# Shaping a nanobody against a HigA antidote protein

The target is a HigA family addiction module antidote protein from Oceanospirillales.

Target sequence: MNMEGTIMTIKDHPHPGLILSKFLARRYITVGDLCTQMDIQSSHIENVLHGRRRIGALFAHRLCQAIGGKPQIWMRLQKRYDNAQQNPLP

Starting nanobody, numbered sequentially along the chain: QVQLQESGGGLVQPGGSLRLSCAASGSSYNFGYAGWYRQVPGKERELVATIFKNGGTKFADSARGRFTISRGNAKNTVYLQMNNLKPEDTAVYYCWSLVIDDTVTDTWGQGTQVTVSS

A model of the two together, with the target as the first chain:
Amino acid sequence: MNMEGTIMTIKDHPHPGLILSKFLARRYITVGDLCTQMDIQSSHIENVLHGRRRIGALFAHRLCQAIGGKPQIWMRLQKRYDNAQQNPLP
Amino acid sequence: QVQLQESGGGLVQPGGSLRLSCAASGSSYNFGYAGWYRQVPGKERELVATIFKNGGTKFADSARGRFTISRGNAKNTVYLQMNNLKPEDTAVYYCWSLVIDDTVTDTWGQGTQVTVSS
Repeated sequence: MNMEGTIMTIKDHPHPGLILSKFLARRYITVGDLCTQMDIQSSHIENVLHGRRRIGALFAHRLCQAIGGKPQIWMRLQKRYDNAQQNPLP
Repeated sequence: QVQLQESGGGLVQPGGSLRLSCAASGSSYNFGYAGWYRQVPGKERELVATIFKNGGTKFADSARGRFTISRGNAKNTVYLQMNNLKPEDTAVYYCWSLVIDDTVTDTWGQGTQVTVSS
């Protein structure tokens, strides 16, 4: 939700697969598309998009070869999520 | 900071062709996943065609077989070749690209009018 002049989201450190899933849906990129473009099994992609599997280096590199950007961004998002899971706060 | 500029729109007769261009400006931007949407007044933007960084393409059903999408040699340009145009193709065409820097966001151009009329 976007309230005028306020934060658009309060979530800290969501699983990076969920961030990717929202983007893909809005841009009509299917799991089949990624399977083809990344040469990664659909089950691996599905698990990442549902937050069941981390984004590792191979996934990040192949993702960016398909859609652009820097793999380090996805790796950083994954590290932030991992750290939040190890050190939950009130 | 990436700005997209469309060109190549105009008035054309049914059955004719147009080539739309989209140039990206700003730093050292190269197109990643990018494409073209179109909008008829009163309706939401709809997908026309997209292209992956490594060359794979997708098309809306209405465009398949008539349109092609490609990158320029310099990788700062994306083209939409539209053939056998029909009145139903009349719309504002927007270039679009994924920008992945410190966030994962979209960038849109200003749009270029395509009018197909006899």

Every structure and binding effect described here is computed rather than measured.

## CDR1 and CDR2 around target I67

Problem: The binder's CDR2 residue F52 packs against target I29, D33, Q37, A66 and I67, while its K53 makes a backbone hydrogen bond to target A66. What do F52K and K53S do?

Solution: Predicted affinity falls sharply, and the variant has no reliable docked position. Putting a charge into a largely nonpolar patch is the likely cause, though K53S may contribute.

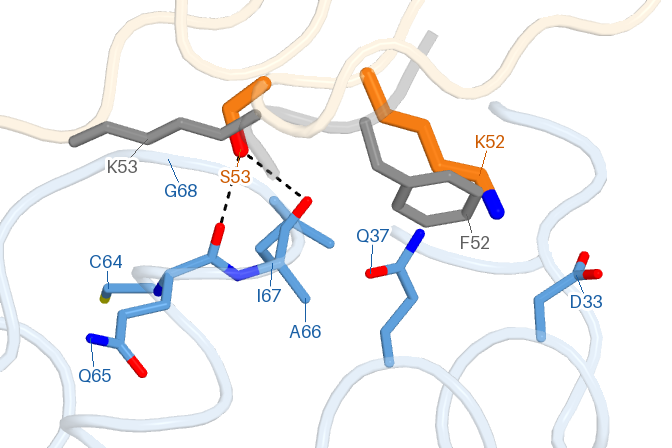
F52K and K53S near target Q37, A66 and I67, with old side chains gray, new ones orange and target residues blue. Throughout, dashed lines are the polar contacts of just the one model drawn; the discussion ignores those that don't recur across predictions.

Problem: Binder Y33 in CDR1 packs on target I29 and I67 and hydrogen-bonds to the backbones of R27 and I67. In CDR3, T105 has no steady partner and D106 pairs with target R27. How do Y33L, T105S and D106E fare?

Solution: The modelled interface improves greatly, making this variant the incumbent. L33 gives up the bond to target R27 but adds packing on F23. E106 keeps the salt bridge and packs on target F23 and R27, while S105 only grazes target E4. Leucine's fit and glutamate's reach could both help.

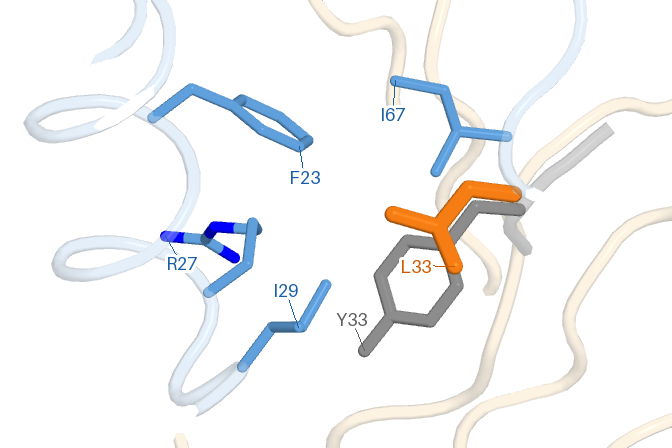
Y33L among target F23, R27, I29 and I67.

Problem: Binder G32 in CDR1 brushes target I67 and G68, and F52 now covers target I29, Q37, A66 and I67. What follows from G32S and F52W?

Solution: Predicted affinity decreases. W52 reaches target D33 and L34 as well, and S32 remains peripheral, but binder N54 loses its bond to the target Q37 backbone. The larger ring may displace its own loop.

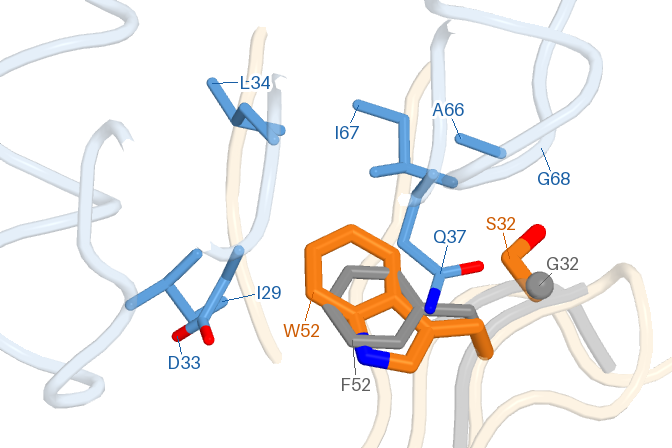
F52W and G32S with target I29, D33, L34, Q37, I67 and G68.

## The CDR2 edge near target D33 and Q37

Problem: Binder K58 in CDR2 forms a salt bridge with target D33 and a hydrogen bond to the Y28 backbone. V104 in CDR3 rests on target W74. What happens with K58F and V104A?

Solution: Predicted affinity is far lower, and no dependable complex emerges. Phenylalanine can make neither of lysine's polar bonds, and alanine offers less nonpolar surface, so either could be responsible.

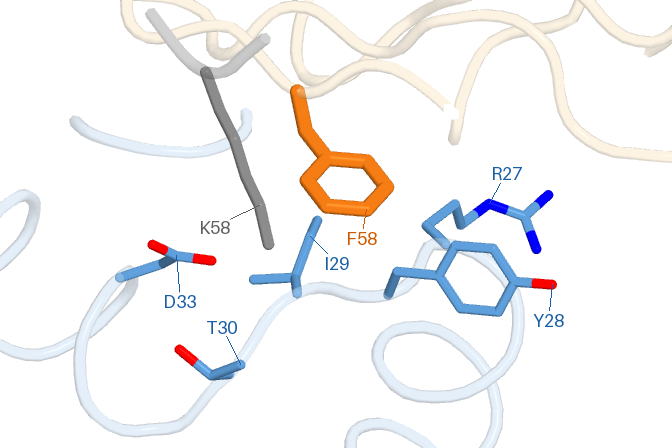
K58F beside target Y28, T30 and D33.

Problem: Binder K58 links target Y28 and D33, and L98 in CDR3 packs on target F23 and I67. What about K58Y with L98I?

Solution: This pair is expected to reduce affinity. Y58 finds no steady partner, and I98 holds target F23 but loses I67. The missing charge and the altered branching probably both cost something.

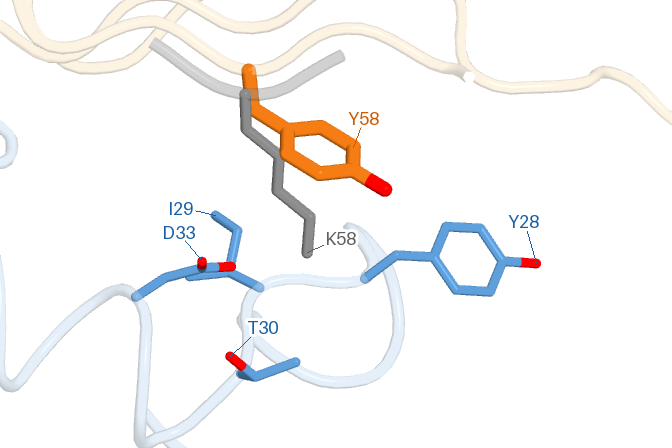
K58Y near target Y28, I29, T30 and D33.

Problem: In the binder's CDR2, F52 covers the target patch between I29 and I67, while G56 just skims target Q37. What is the effect of F52S and G56I?

Solution: The modelled interface deteriorates badly. I56 gains packing on target T36 and Q37, but S52 hardly reaches Q37 and A66. New contact at the edge apparently cannot make up for an uncovered center.

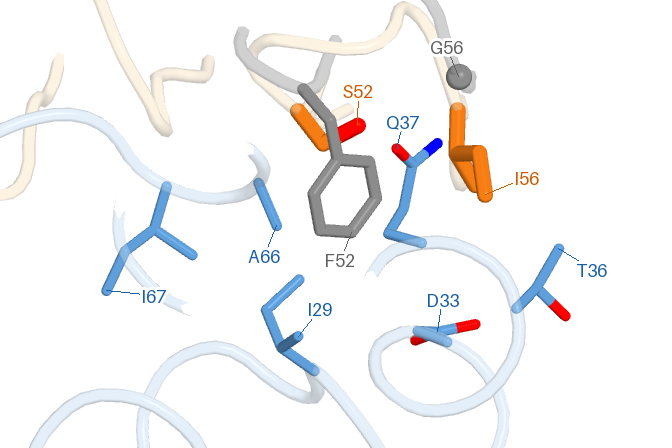
F52S and G56I with target I29, T36, Q37, A66 and I67.

Problem: Binder L33 nestles against target F23, I29 and I67, and K58 bonds to target Y28 and D33. Where do L33W and K58L lead?

Solution: Predicted affinity falls. W33 trades target F23 for L24 and R27, and binder L98 slips off target I67, which suggests crowding. L58 still touches target D33 but lacks both polar bonds.

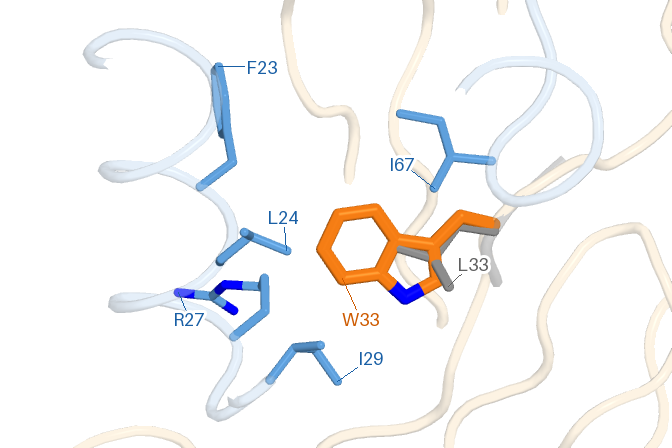
L33W among target F23, L24, R27, I29 and I67.

Problem: Binder F52 spans target I29, Q37, A66 and I67, and E106 forms a salt bridge with target R27. How does the design respond to F52I and E106Q?

Solution: Predicted affinity decreases steeply. I52 loses target A66 and I67, and binder N54 and K58 each lose a bond to the target backbone. Q106 hydrogen-bonds to target R27 without the charge pairing. Both replacements plausibly weaken an anchor.

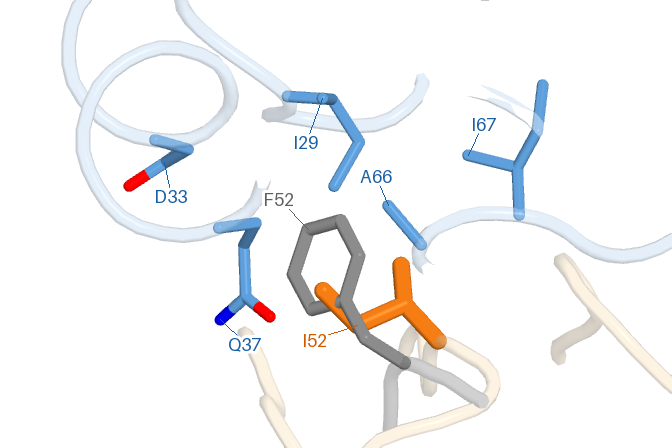
F52I with target I29, Q37, A66 and I67.

## CDR3 and its CDR1 neighbors

Problem: Binder G32 lightly touches target I67 and G68. D102 in CDR3, initially paired with target R76, now only grazes I73. What do G32P and D102F bring?

Solution: Predicted affinity rises, and this variant becomes the incumbent. P32 stays peripheral and F102 merely brushes target L77. Binder K53 gains packing on target I67, while I100 and E106 lose some of theirs. The contacts do not explain the gain, though proline might stiffen CDR1.

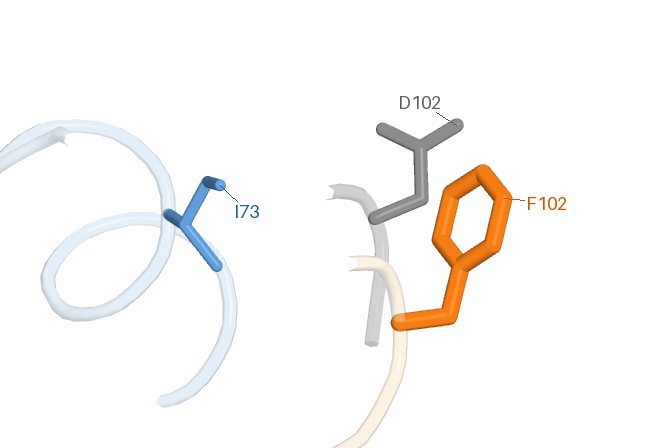
D102F near target I73.

Problem: Binder L33 and F52 share target I29 and I67, while F102 skims target L77. How do L33W, F52N and F102L work together?

Solution: Predicted affinity drops a long way, with no convincing binding geometry. Extra bulk at 33 and a small polar group at 52 may disrupt the same patch, and the part played by F102L is unknown.

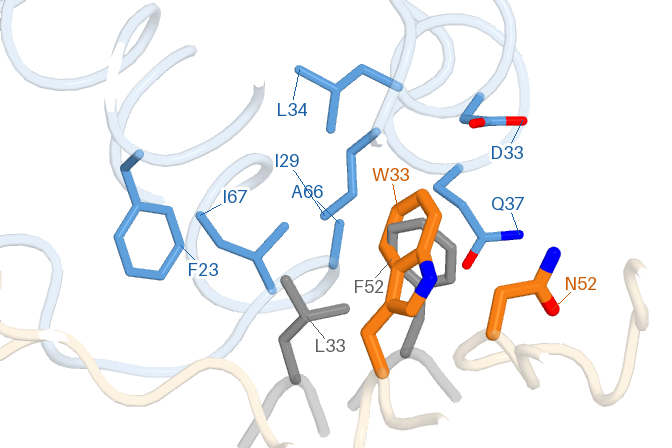
L33W and F52N with target F23, I29, Q37, A66 and I67.

Problem: Binder L33 packs on target F23, I29 and I67, and I100 in CDR3 leans on target I73. What comes of L33S and I100W?

Solution: The pair is expected to reduce affinity greatly, and the nanobody's placement becomes uncertain. Serine removes nonpolar surface, while tryptophan may be too large for the space beside target I73.

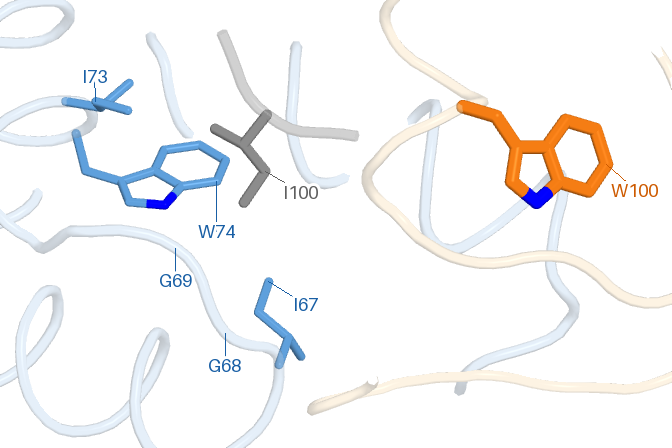
I100W, laid onto the earlier design's pose, near target I67, G69, I73 and W74.

Problem: Binder A34 in CDR1 has no steady target contact, and I100 touches target I73. What changes with A34V and I100L?

Solution: Predicted affinity is higher, so both replacements enter the incumbent. L100 lies against target I67, G68 and G69, and binder T50 gains target I29, although L33 loses F23 and I29. Leucine may suit the exposed backbone of the two glycines. V34 still makes no steady contact, so any effect it has is probably indirect.

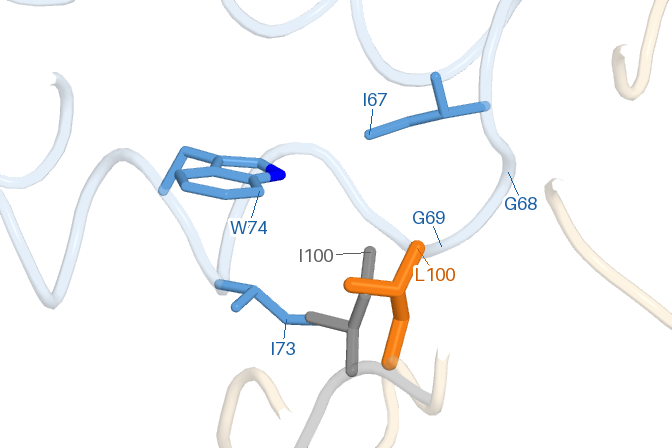
I100L with target I67, G68, G69 and I73.

## The target surface from G68 to R27

Problem: Binder P32 skims target I67 and G68, F52 covers its usual patch, and G56 brushes target Q37. What results from P32R, F52Y and G56S?

Solution: The modelled interface deteriorates severely. R32 packs on target G68 and S56 bonds to Q37, but Y52 retains only Q37. The backbone bonds from binder L33 and K53 to target I67 and A66 disappear. Tyrosine's hydroxyl may fit poorly here, or arginine may push the loops away.

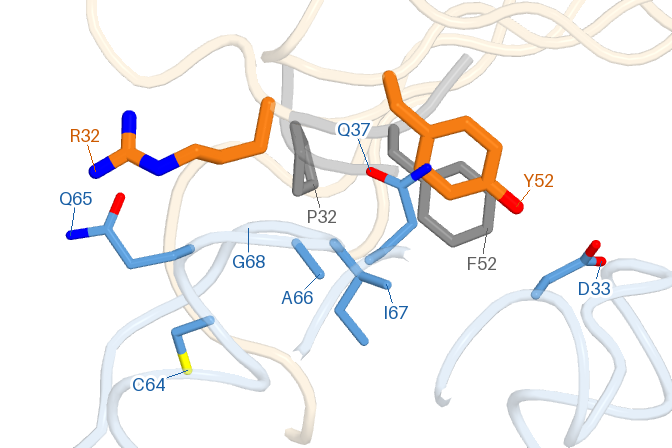
F52Y and P32R with target Q37, A66, I67 and G68.

Problem: Binder P32 sits at the margin of target I67 and G68, while L33 packs on I67 and bonds to its backbone. What do P32V and L33F do?

Solution: Predicted affinity is lower. V32 remains marginal, and F33 reaches target L24 but loses the backbone bond to I67. Binder K53 moves its packing toward target Q65 and A66. The ring may be too bulky, and losing proline could also matter.

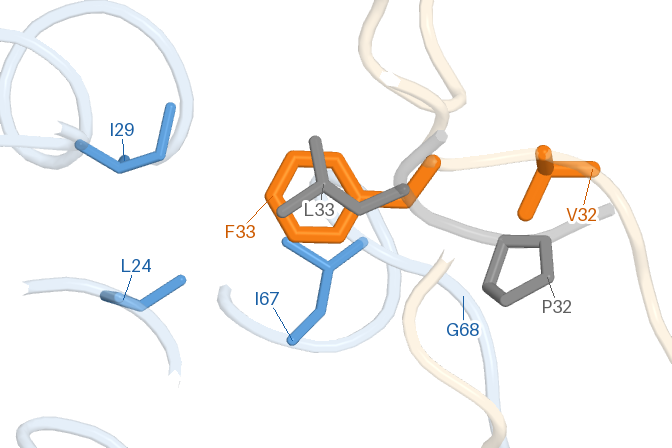
L33F and P32V near target L24, I29, I67 and G68.

Problem: In the binder's CDR3, T103 and S105 graze target R76 and F23 respectively, and E106 packs on target F23 and pairs with R27. How do T103Y, S105I and E106D fare?

Solution: Predicted affinity falls substantially, and the nanobody shifts on the target. D106 pairs with target R26 instead, Y103 has no steady contact, and I105 just brushes R27. Aspartate reached target R27 in the starting design, so its shorter length alone is unlikely to explain the shift.

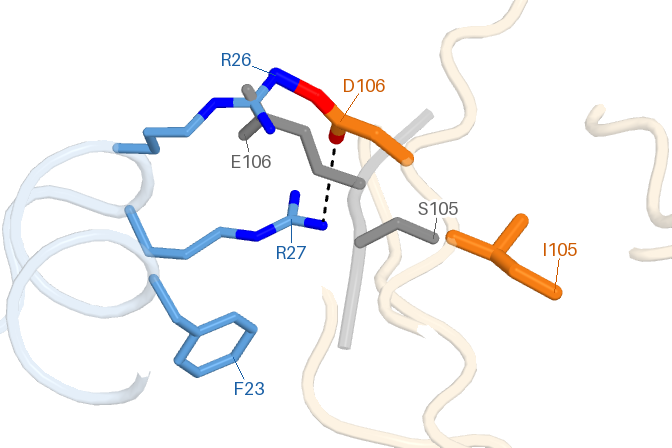
E106D and S105I with target F23, R26 and R27.

Problem: Binder P32 borders target G68, L33 holds target I67, and F102 makes a backbone hydrogen bond to target R76. What follows from P32I, L33V and F102W?

Solution: Predicted affinity decreases drastically, leaving no trustworthy complex. Two adjacent beta-branched residues might distort CDR1, but the tryptophan cannot be ruled out.

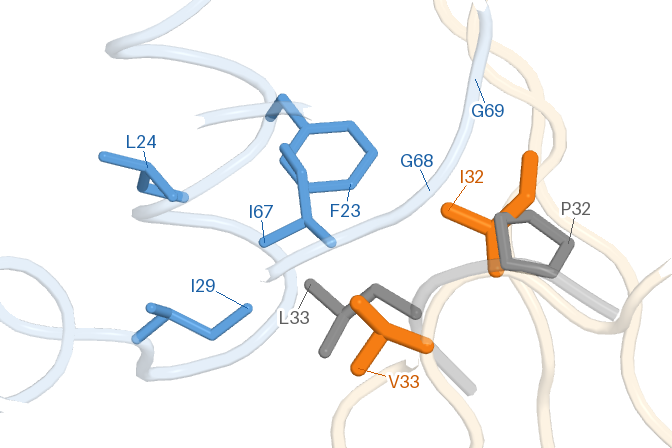
L33V and P32I near target F23, I29, I67 and G68.

Problem: Binder F52 and L98 both pack on target I67, with F52 also covering I29, Q37 and A66, and L98 covering F23. What about F52L with L98S?

Solution: Predicted affinity is much lower, and the model settles on no clear arrangement. Shrinking both side chains probably leaves target I67 poorly covered.

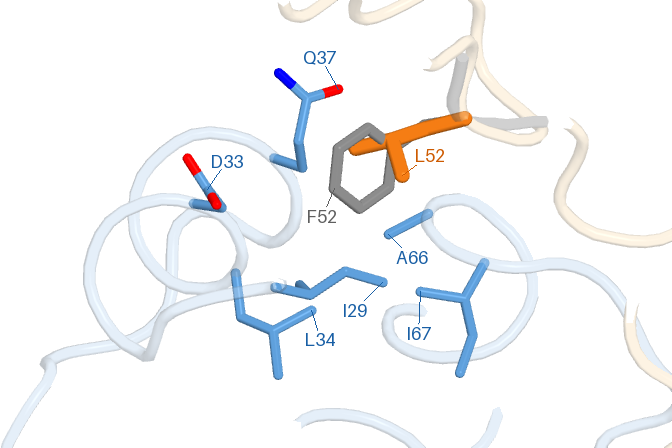
F52L with target I29, Q37, A66 and I67.

## What the target wants

The best design carries G32P, Y33L, A34V, I100L, D102F, T105S and D106E. Its interface is confidently modelled, and its predicted affinity is far higher than at the start.

Final sequence: QVQLQESGGGLVQPGGSLRLSCAASGSSYNFPLVGWYRQVPGKERELVATIFKNGGTKFADSARGRFTISRGNAKNTVYLQMNNLKPEDTAVYYCWSLVLDFTVSETWGQGTQVTVSS

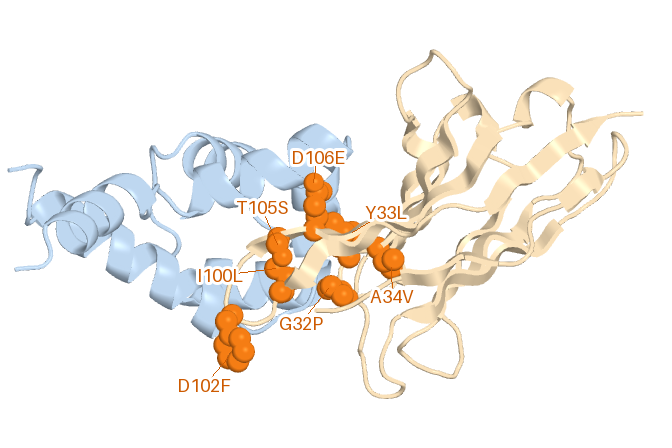
The final complex, with the target pale blue, the binder pale orange and side chains that differ from the start as orange spheres.

The predictions favor a closely fitted nonpolar core around target I67, formed by phenylalanine at binder position 52 and leucines at 33, 98 and 100. Binder V104 extends the packing to target I19, F23 and W74, and backbone bonds from binder 33 and 53 hold target I67 and A66.

Around that core, they favor matched polar partners: binder K58 for target D33 and the Y28 backbone, N54 for target Q37, and E106 for target R27, which binder Y37, W96 and W108 also contact. Binder P32, V34, F102 and S105 come along in the improved variants, with less certain roles.

Every variant tested several replacements together, so no single residue's effect is isolated. Still, the predictions argue against replacing binder F52, putting bulky rings or very small side chains at 33, or removing the charge at 58 or 106. Extra contacts at the rim do not appear to repay damage to the core.